Editing a minibinder against a Capnocytophaga protein

The target is a 5'-nucleotidase C-terminal domain-containing protein from Capnocytophaga, possibly just one domain of it. Its site is mostly helical, with leucine and phenylalanine side chains bordered by charged and polar ones.

Target sequence: MKNFLLRLFLLSVFLSSCKSNGYFPQAIHGEQLQITKDTEEDEQIKDYLSPFRYHLNKYLDKVLSYNKTPMLKVIDPEVMNMPIGNFFADSQCEQADSYFLKKRKKHIDFAMFNWGGIRTEVPQGDITIRQVFQIMPFENQLVVAELTGDMLYNMAKYLVESKFPHPLSKQVQLTINKRGEVVSFLINKRPVQRKKRYFVCTFDYLYQGGDKMNFFKDALSVTNIDYTSRDAIIDFLRKTDTLDFKTDERFRIKK

The starting binder, with 65 residues and three helices: DDPEIRDSFIRLYVAYEQPDISLEDLEFFLEAFLRRLDRKGDLTEDQRIQRAQTEIMLRKVRERQ

Predicted complex (target, then binder):
């Protein structure tokens, strides 16, 4: 199952933009390689690729920010939000808001993503571009869906029924009781009004039905803001000296 | 030159370095990338180098299986 989901996800990334009517080009002339353990031939290939590998690794090893406390990718059934999910949602929501403001002259109300979009933990220490590719290896586009408050209550039901602490941005304050019933649901410290419209940042993948997030299906509008998840995370890290994300009150069980 | 192709290659390059990835899945995606470049045709110099590096990774993945 894990491998199947990874294949589907990576395949969608590679298949999304094939427009070429091209024919097979000629290979680089003179590139006749014997696939063996011949050390001399391996050294020639290494010398040919060395400048490319050097520049690629130099780019990937650029330090963007510093992470103060390890952000683990773990599940605790009594903990409804995790530091890594809070980082993932808050970083992308903040960066996406400026793009949406330029495009629609409106602010994003909050962001919601899938737990499975986070592919590895973030250790303590320097965060590099390489690590961002490890955390978010997918080429997801950020979109903003216009949902009614009724649809947000369907999202809350989905979150309550889920076994995963799906990332929510800091604008959310969702409180449930031990039976899984919604006690309080605030966006920007105001109660969700069922007829009011909210702008919710997410992935194009999720809007299109990924992870069975069917509450996006009937969105009143969807805006592609021409901004990738990976670029948003990189841009956030470049402007942030130190990360210290923690569990907080954005989604909790009332004691 | 083509940001989508470059980013796809970088994702494979980083994935190849990780110890946890399924070799079967990695082989599948390395092959898919080579097929994408073949369908595109008329490769730039950077894309020819990315192709060559991808072929090396694919060979090593196949040897480890």
């Amino acid at each position: 199952m894990k491998n199947f989901l990874l294949r589907l996800f990576l395949l969608s990334v590679f298949l999304s933009s094939c427009k070429s009517n091209g024919y097979f080009p000629q290979a680089i002339h003179g590139e006749q390689l014997q696939i063996t353990k011949d050390t001399e031939e391996d050294e020639q290939i290494k010398d040919y690729l060395s400048p490319f590998r050097y520049h690629l690794n130099k780019y990937l090893d650029k330090v963007l920010s510093y992470n103060k406390t390890p952000m683990l990718k773990v599940i605790d059934p009594e903990v409804m939000n995790m530091p890594i999910g809070n980082f993932f949602a808050d970083s992308q929501c903040e960066q996406a808001d400026s793009y949406f403001l330029k495009k629609r002259k409106k602010h994003i109300d909050f962001a919601m993503f899938n737990w499975g979009g986070i592919r590895t933990e973030v250790p303590q220490g320097d965060i590099t571009i390489r690590q961002v590719f490890q955390i978010m290896p997918f080429e997801n586009q950020l979109v903003v869906a216009e949902l009614t408050g009724d649809m947000l209550y369907n999202m809350a039901k989905y979150l309550v029924e889920s076994k995963f602490p799906h990332p929510l941005s800091k604008q959310v304050q969702l409180t449930i009781n031990k039976r899984g019933e919604v006690v309080s649901f605030l966006i920007n410290k105001r109660p969700v009004q069922r007829k009011k419209r909210y702008f919710v940042c997410t992935f194009d993948y999720l809007y299109q039905g990924g992870d069975k997030m069917n509450f996006f299906k009937d969105a009143l509008s969807v805006t592609n803001i021409d901004y990738t998840s990976r670029d948003a995370i990189i841009d956030f890290l470049r402007k942030t000296d130190t990360l210290d994300f923690k569990t907080d009150e954005r989604f909790r069980i009332k004691k | 030159d083509d940001p989508e192709i470059r980013d796809s290659f970088i994702r494979l390059y980083v994935a190849y370095e990780q110890p946890d990835i399924s070799l079967e899945d990695l082989e599948f995606f390395l092959e898919a990338f080579l097929r994408r470049l073949d369908r595109k045709g008329d490769l730039t110099e950077d894309q020819r180098i990315q192709r060559a590096q991808t072929e090396i990774m694919l060979r090593k993945v196949r040897e480890r299986q």

Every structure and every effect on binding described here comes from computation rather than measurement. Each variant is made from the best design so far, called the current lead, and compared with it.

The first variant changes Asp7 to Glu and Phe29 to Tyr. On binder helix 1, Asp7 forms a salt bridge with target Arg230 and lies near the like-charged target Glu139. On helix 2, Phe29 rests against target Arg7, Leu10, Leu11 and Phe14. Do these edits leave binding better or worse?

Prediction: Worse. The variant cannot be placed on the target with confidence, so its contacts offer no explanation and neither edit can be singled out. The starting design remains the current lead.

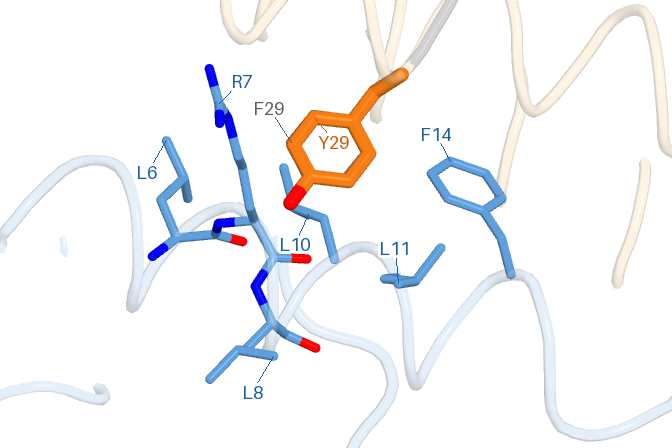
Phe29 to Tyr, laid onto the earlier pose, with the old side chain gray, the new one orange and target residues including Arg7, Leu10, Leu11 and Phe14 blue. Each close-up shows one of several predicted models, with close polar atoms joined by dashes; some don't hold up in repeat predictions, and the text doesn't count them.

Binder Ala52, on helix 3, only grazes target Leu49. If Ala52 to Ile were the only difference from the current lead, would binding remain the same?

Prediction: No, it would increase. Ile52 nestles against target Tyr48 and Leu49 as the pose shifts. The larger, branched side chain probably covers hydrophobic surface that a methyl group can hardly reach. The edit is kept.

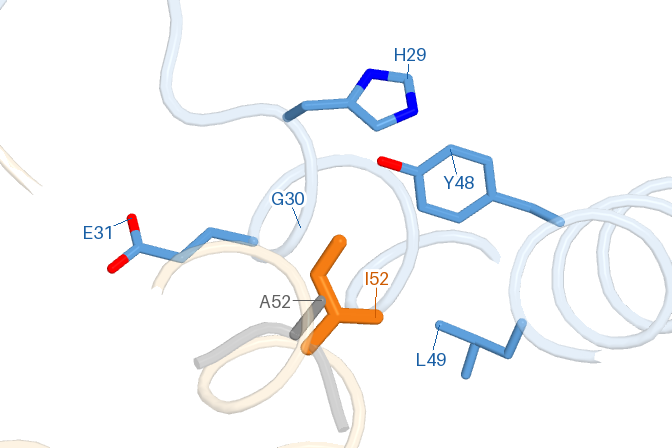
Ala52 to Ile, with target residues including Tyr48 and Leu49.

Binder Arg59, on helix 3, touches target Ile35 in the starting design but has no consistent partner in the current lead. Is Arg59 to Ala harmful or helpful?

Prediction: Helpful, apparently. The pose shifts, but alanine finds no partner either, so the contacts do not explain the gain. Ala59 is carried forward.

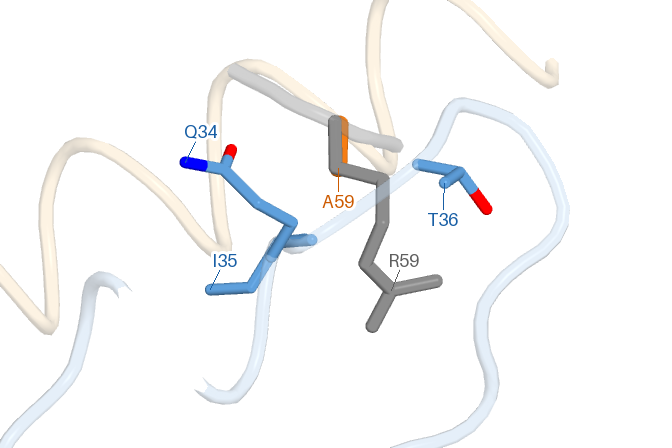
Arg59 to Ala, with target Gln34, Ile35 and Thr36.

Next come Arg11 to Gln and Leu12 to Val, on binder helix 1. Arg11 touches target Phe133 and Pro137 and pairs with target Glu139, but sits near the positive target Arg230. Leu12 now has no stable contact. Can I order this variant without worrying about losing binding?

Prediction: Yes, binding should improve. Gln11 lies against target Pro137 and hydrogen-bonds to its backbone, while Val12 stays unengaged. In the shifted pose, binder Asp7 trades its salt bridge for contact with target Phe133, binder Ile10 reaches target Tyr59, and binder Glu55 meets target Ile35. Relief of charge repulsion may contribute, though the edits are not tested separately. Both are kept.

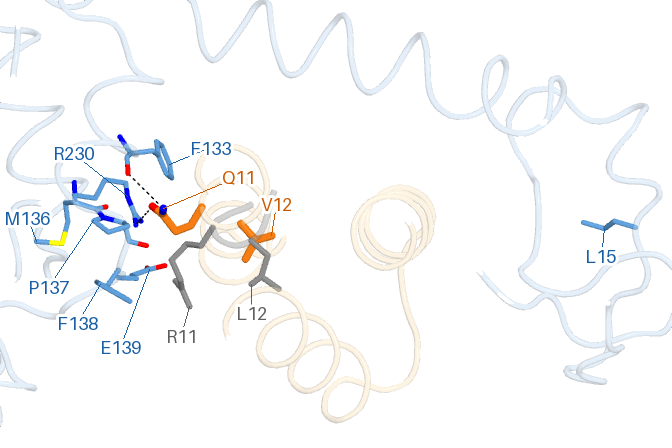
Arg11 to Gln and Leu12 to Val, with target residues including Phe133, Pro137, Glu139 and Arg230.

Binder Val14, on helix 1, sits against target Phe133 and Gln134, and binder Ile49, on helix 3, against target Tyr48 and Phe52. Is the variant with Val14 to Ile and Ile49 to Lys a stronger binder?

Prediction: No, it is a much weaker binder. Ile14 only brushes the target, and Lys49 holds no lasting contact. The pose shifts, and although contacts form elsewhere, binder Gln53 loses its hydrogen bond to target Arg53. Lysine may suit the aromatic patch poorly, or isoleucine may be too bulky where valine fits. Both edits are dropped.

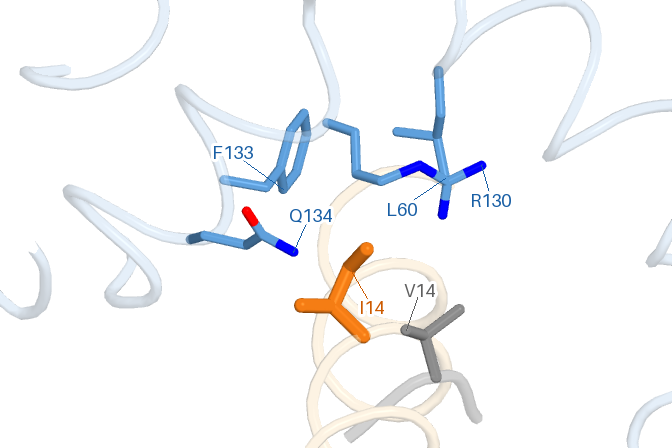
Val14 to Ile, overlaid in the new pose, with target Leu60, Arg130, Phe133 and Gln134.

Binder Glu45, on helix 3, makes glancing contact with target Gly22, Tyr23 and Tyr48. Is binding gained or reduced with Glu45 to Leu?

Prediction: Reduced. The binder adopts a different pose in which leucine has no settled partner. A hydrophobic side chain presumably offers little without a surface to cover. Glu45 stays.

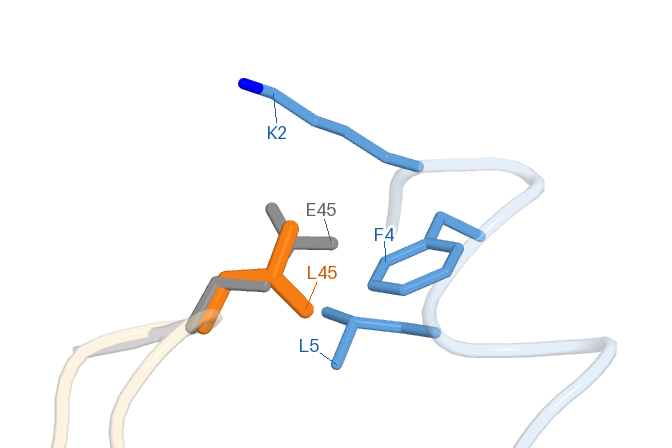
Glu45 to Leu, overlaid in the new pose, with target Lys2, Phe4 and Leu5.

Binder Gln11 hydrogen-bonds to the backbone of target Pro137, and binder Gln53, on helix 3, to target Arg53. Do Gln11 to Trp and Gln53 to Asp leave binding better or worse than in the current lead?

Prediction: Far worse. The new contacts look attractive: Trp11 meets target Leu10 and Pro137, and Asp53 touches target Leu49 and forms a salt bridge with target Arg53. However, the backbone hydrogen bond disappears, and among other shifts binder Phe9 leaves target Leu56. The bulky ring or the shorter, charged aspartate may disturb the wider fit. Neither is kept.

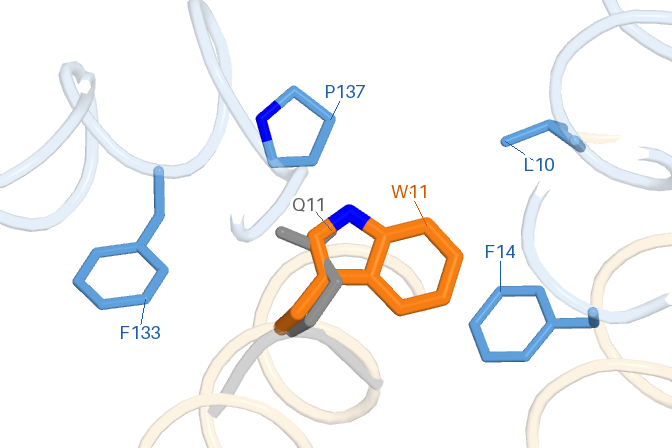
Gln11 to Trp, overlaid in the new pose, with target Leu10, Phe14, Phe133 and Pro137.

On binder helix 3, Ile52 contacts target Tyr48 and Leu49, and Glu55 contacts target Ile35. If Ile52 to Ala and Glu55 to Val were the only differences, would binding remain the same?

Prediction: No, it would decrease sharply. The binder sits differently, and neither new residue keeps hold of the target. This fits the earlier predicted benefit of Ile52, although Val55 may share the blame. The current lead stands.

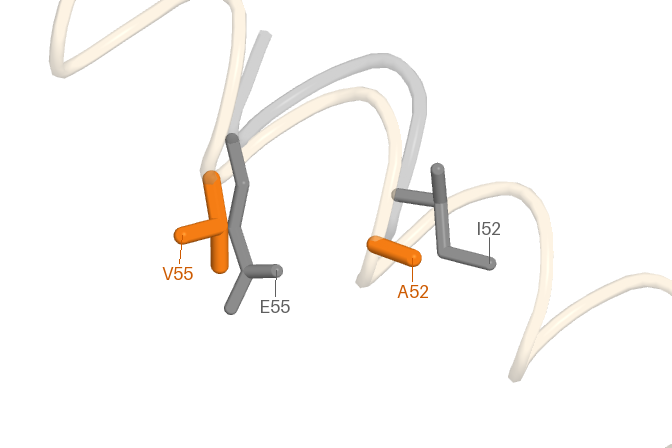
Ile52 to Ala and Glu55 to Val, overlaid in the new pose, with no target residue near enough to draw.

Binder Phe29 no longer has a regular target contact, and binder Arg51, on helix 3, just skims target Gln26. Is combining Phe29 to Asn with Arg51 to Lys harmful or helpful?

Prediction: Helpful, apparently. Neither new residue engages the target consistently, and the shifted pose even loses contacts from binder Glu55 and Ile56 to target Ile35, Thr39 and Glu40. The contacts leave this gain unexplained. Both edits join the current lead.

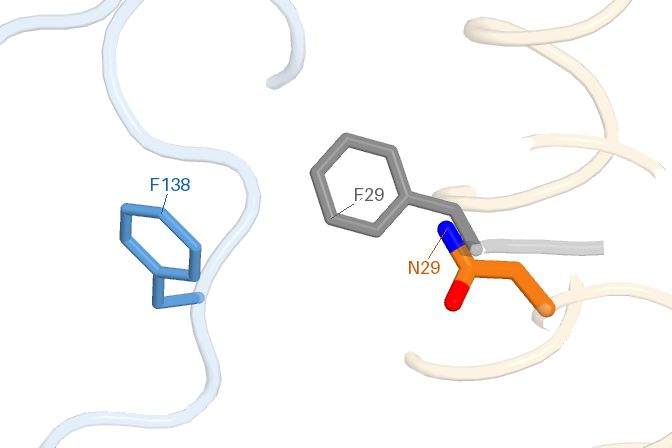
Phe29 to Asn, with target Phe138.

Binder Ile10, on helix 1, lies among target Leu56, Tyr59, Leu60 and Phe133. Can I order Ile10 to Ala without worrying about losing binding?

Prediction: No, binding likely drops a great deal. Ala10 reaches only target Phe133, and the pose is different. Isoleucine seems to anchor the binder by spanning a hydrophobic cluster too wide for alanine. Ile10 is retained.

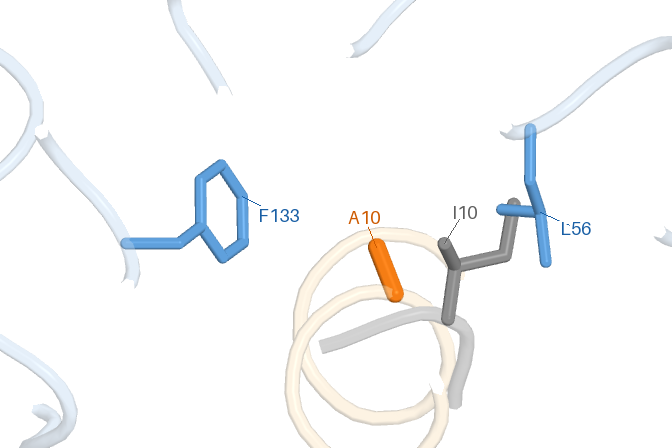
Ile10 to Ala, overlaid in the new pose, with target Leu56 and Phe133.

Now Ile10 to Ala, in that same cluster, is paired with Asn29 to Phe, at a binder position currently without a target partner. Is this variant a stronger binder than the current lead?

Prediction: No, it is a weaker binder. In a different pose, Ala10 again touches only target Phe133, while Phe29 finds target Pro137 and Phe138. Those ring contacts may soften the loss, which is smaller than with Ala10 alone. Neither edit is adopted.

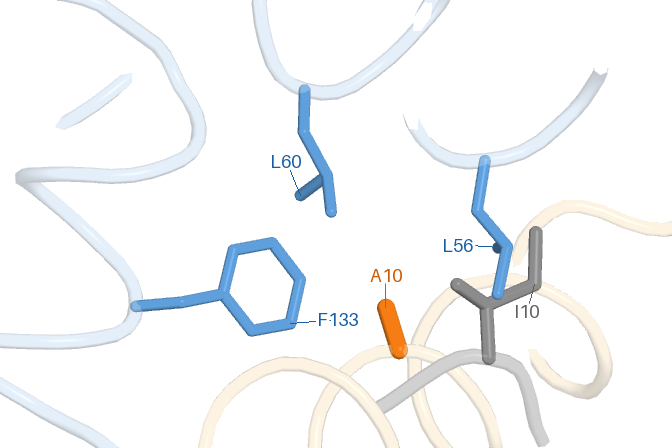
Ile10 to Ala, overlaid in the new pose, with target Leu56, Leu60 and Phe133.

Binder Lys51 makes no persistent target contact, whereas binder Ile10 sits in the hydrophobic cluster. Is binding gained or reduced with Ile10 to Ala plus Lys51 to Arg?

Prediction: Greatly reduced. Ala10 keeps only target Phe133, and Arg51 gains no partner. As the pose shifts, binder Tyr13 leans on target Asn57, but binder Gln11 loses its hydrogen bond. The missing isoleucine is the likeliest cause, given its effect alone. The variant is set aside.

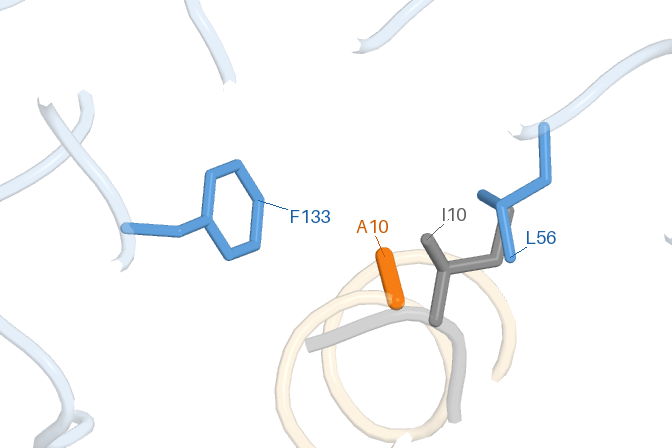
Ile10 to Ala, overlaid in the new pose, beside target Leu56 and Phe133.

Binder Asn29, on helix 2, has no dependable contact with the target. Does Asn29 to Phe by itself leave binding better or worse?

Prediction: Worse. The pose shifts, and this time Phe29 finds no lasting partner. This suggests that asparagine contributes to the earlier paired gain, though the contacts do not say why. Asn29 stays.

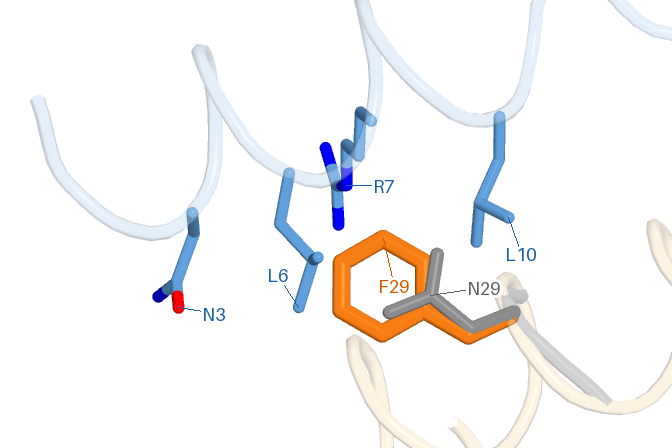
Asn29 to Phe, overlaid in the new pose, with target Asn3, Leu6, Arg7 and Leu10.

Binder Tyr13, on helix 1, rests on target Leu56 and Leu60 and hydrogen-bonds to target Asn57. If Tyr13 to Met were the only difference, would binding remain the same?

Prediction: No, it would fall steeply. Met13 touches target Leu49 and Leu56 in a different pose, without the hydrogen bond. A flexible hydrophobic chain apparently cannot replace a flat ring tipped with a hydroxyl. Tyr13 is retained.

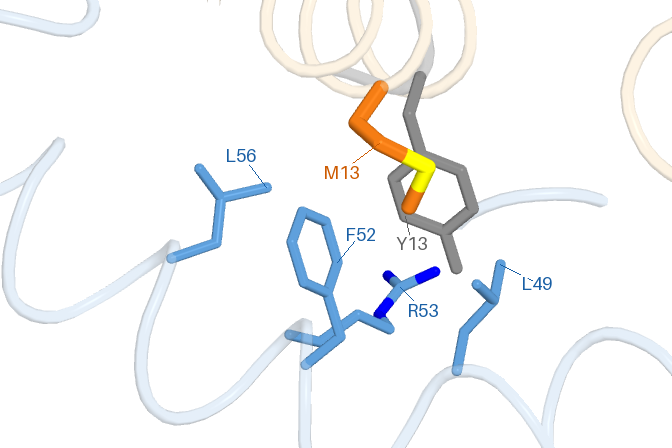
Tyr13 to Met, overlaid in the new pose, with target Leu49, Phe52, Arg53 and Leu56.

Binder Leu34, on helix 2, does not reliably touch the target. Is Leu34 to Ile harmful or helpful?

Prediction: Neither, apparently. Ile34 is equally unengaged, which probably explains why this conservative swap is tolerated, even though the pose shifts and binder Arg36 loses its salt bridge with target Glu139. The current lead keeps Leu34.

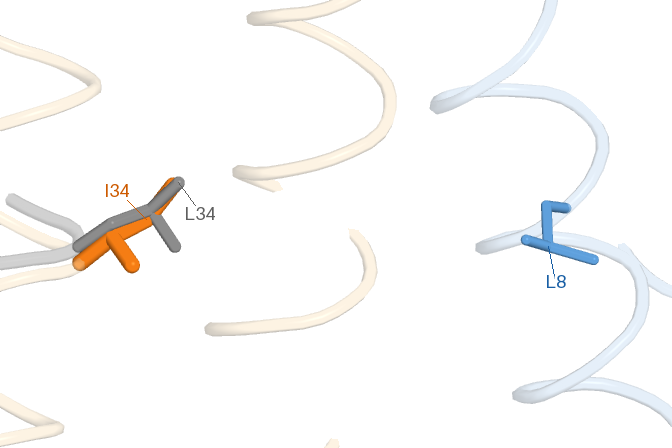
Leu34 to Ile, with target Leu8.

On binder helix 1, Glu4 lightly touches target Glu139, and Gln11 contacts target Pro137 and hydrogen-bonds to its backbone. Can I order Glu4 to Gln with Gln11 to Ile without worrying about losing binding?

Prediction: Yes, binding should hold about steady. In a shifted pose, Gln4 still grazes target Glu139, and Ile11 lies against target Phe133 and Pro137. Hydrophobic contact may make up for the lost hydrogen bond. Neither edit is carried forward.

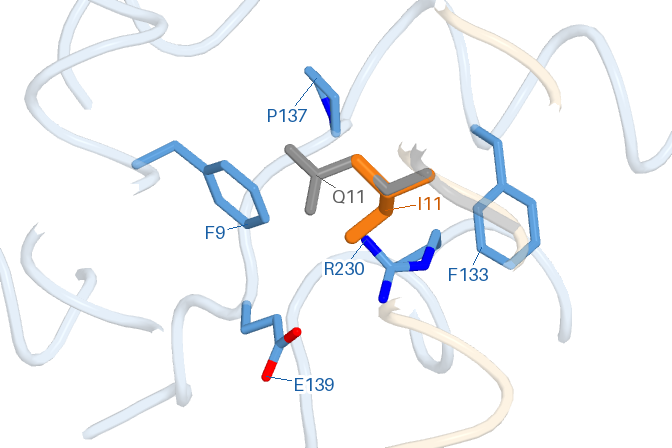
Gln11 to Ile, overlaid in the new pose, with target residues including Phe133, Pro137 and Glu139.

The best design overall carries Arg11 to Gln, Leu12 to Val, Phe29 to Asn, Arg51 to Lys, Ala52 to Ile and Arg59 to Ala. It is predicted to bind far better than the start, with a confidently modelled interface.

Final sequence: DDPEIRDSFIQVYVAYEQPDISLEDLEFNLEAFLRRLDRKGDLTEDQRIQKIQTEIMLAKVRERQ

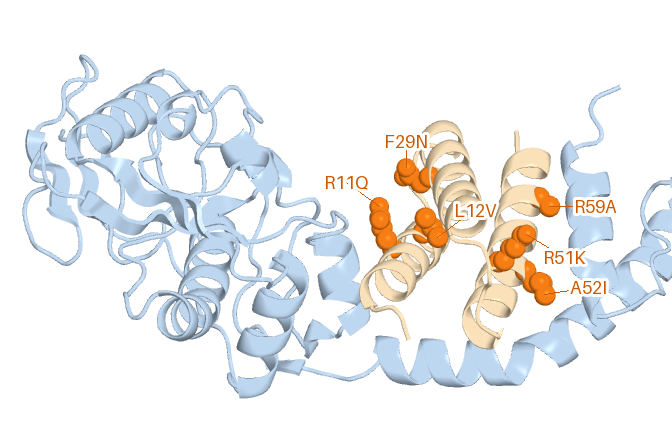
The whole final complex, with the target pale blue, the binder pale orange and side chains that differ from the start as orange spheres.

The predictions favor a binder whose first and third helices cover the target's hydrophobic surface. On helix 1, they favor a large, branched Ile10 against target Leu56, Tyr59, Leu60 and Phe133, and the ring and hydroxyl of Tyr13 beside target Leu56, Leu60 and Asn57. Binder Phe9 and Val14 extend this face. At binder position 11, a neutral, medium-sized glutamine or isoleucine appears to suit target Pro137, though the evidence comes from paired edits.

On helix 3, they favor hydrophobic bulk at Ile52, against target Leu49. In the final model, binder Ile49, Gln50 and Gln53 cover target Phe52, and binder Ile56 meets target Ile45. Polar links complete the interface, joining binder Gln53, Glu17 and Arg36 to target Arg53, Arg130 and Glu139 respectively, although the last seems dispensable.

The predictions argue against shrinking binder Ile10 or Ile52 to alanine, replacing Tyr13 with methionine, or placing leucine at 45 or phenylalanine at 29. They also strongly disfavor binder Ile14 with Lys49, and Trp11 with Asp53, a pair that gains a salt bridge yet is expected to bind much more weakly.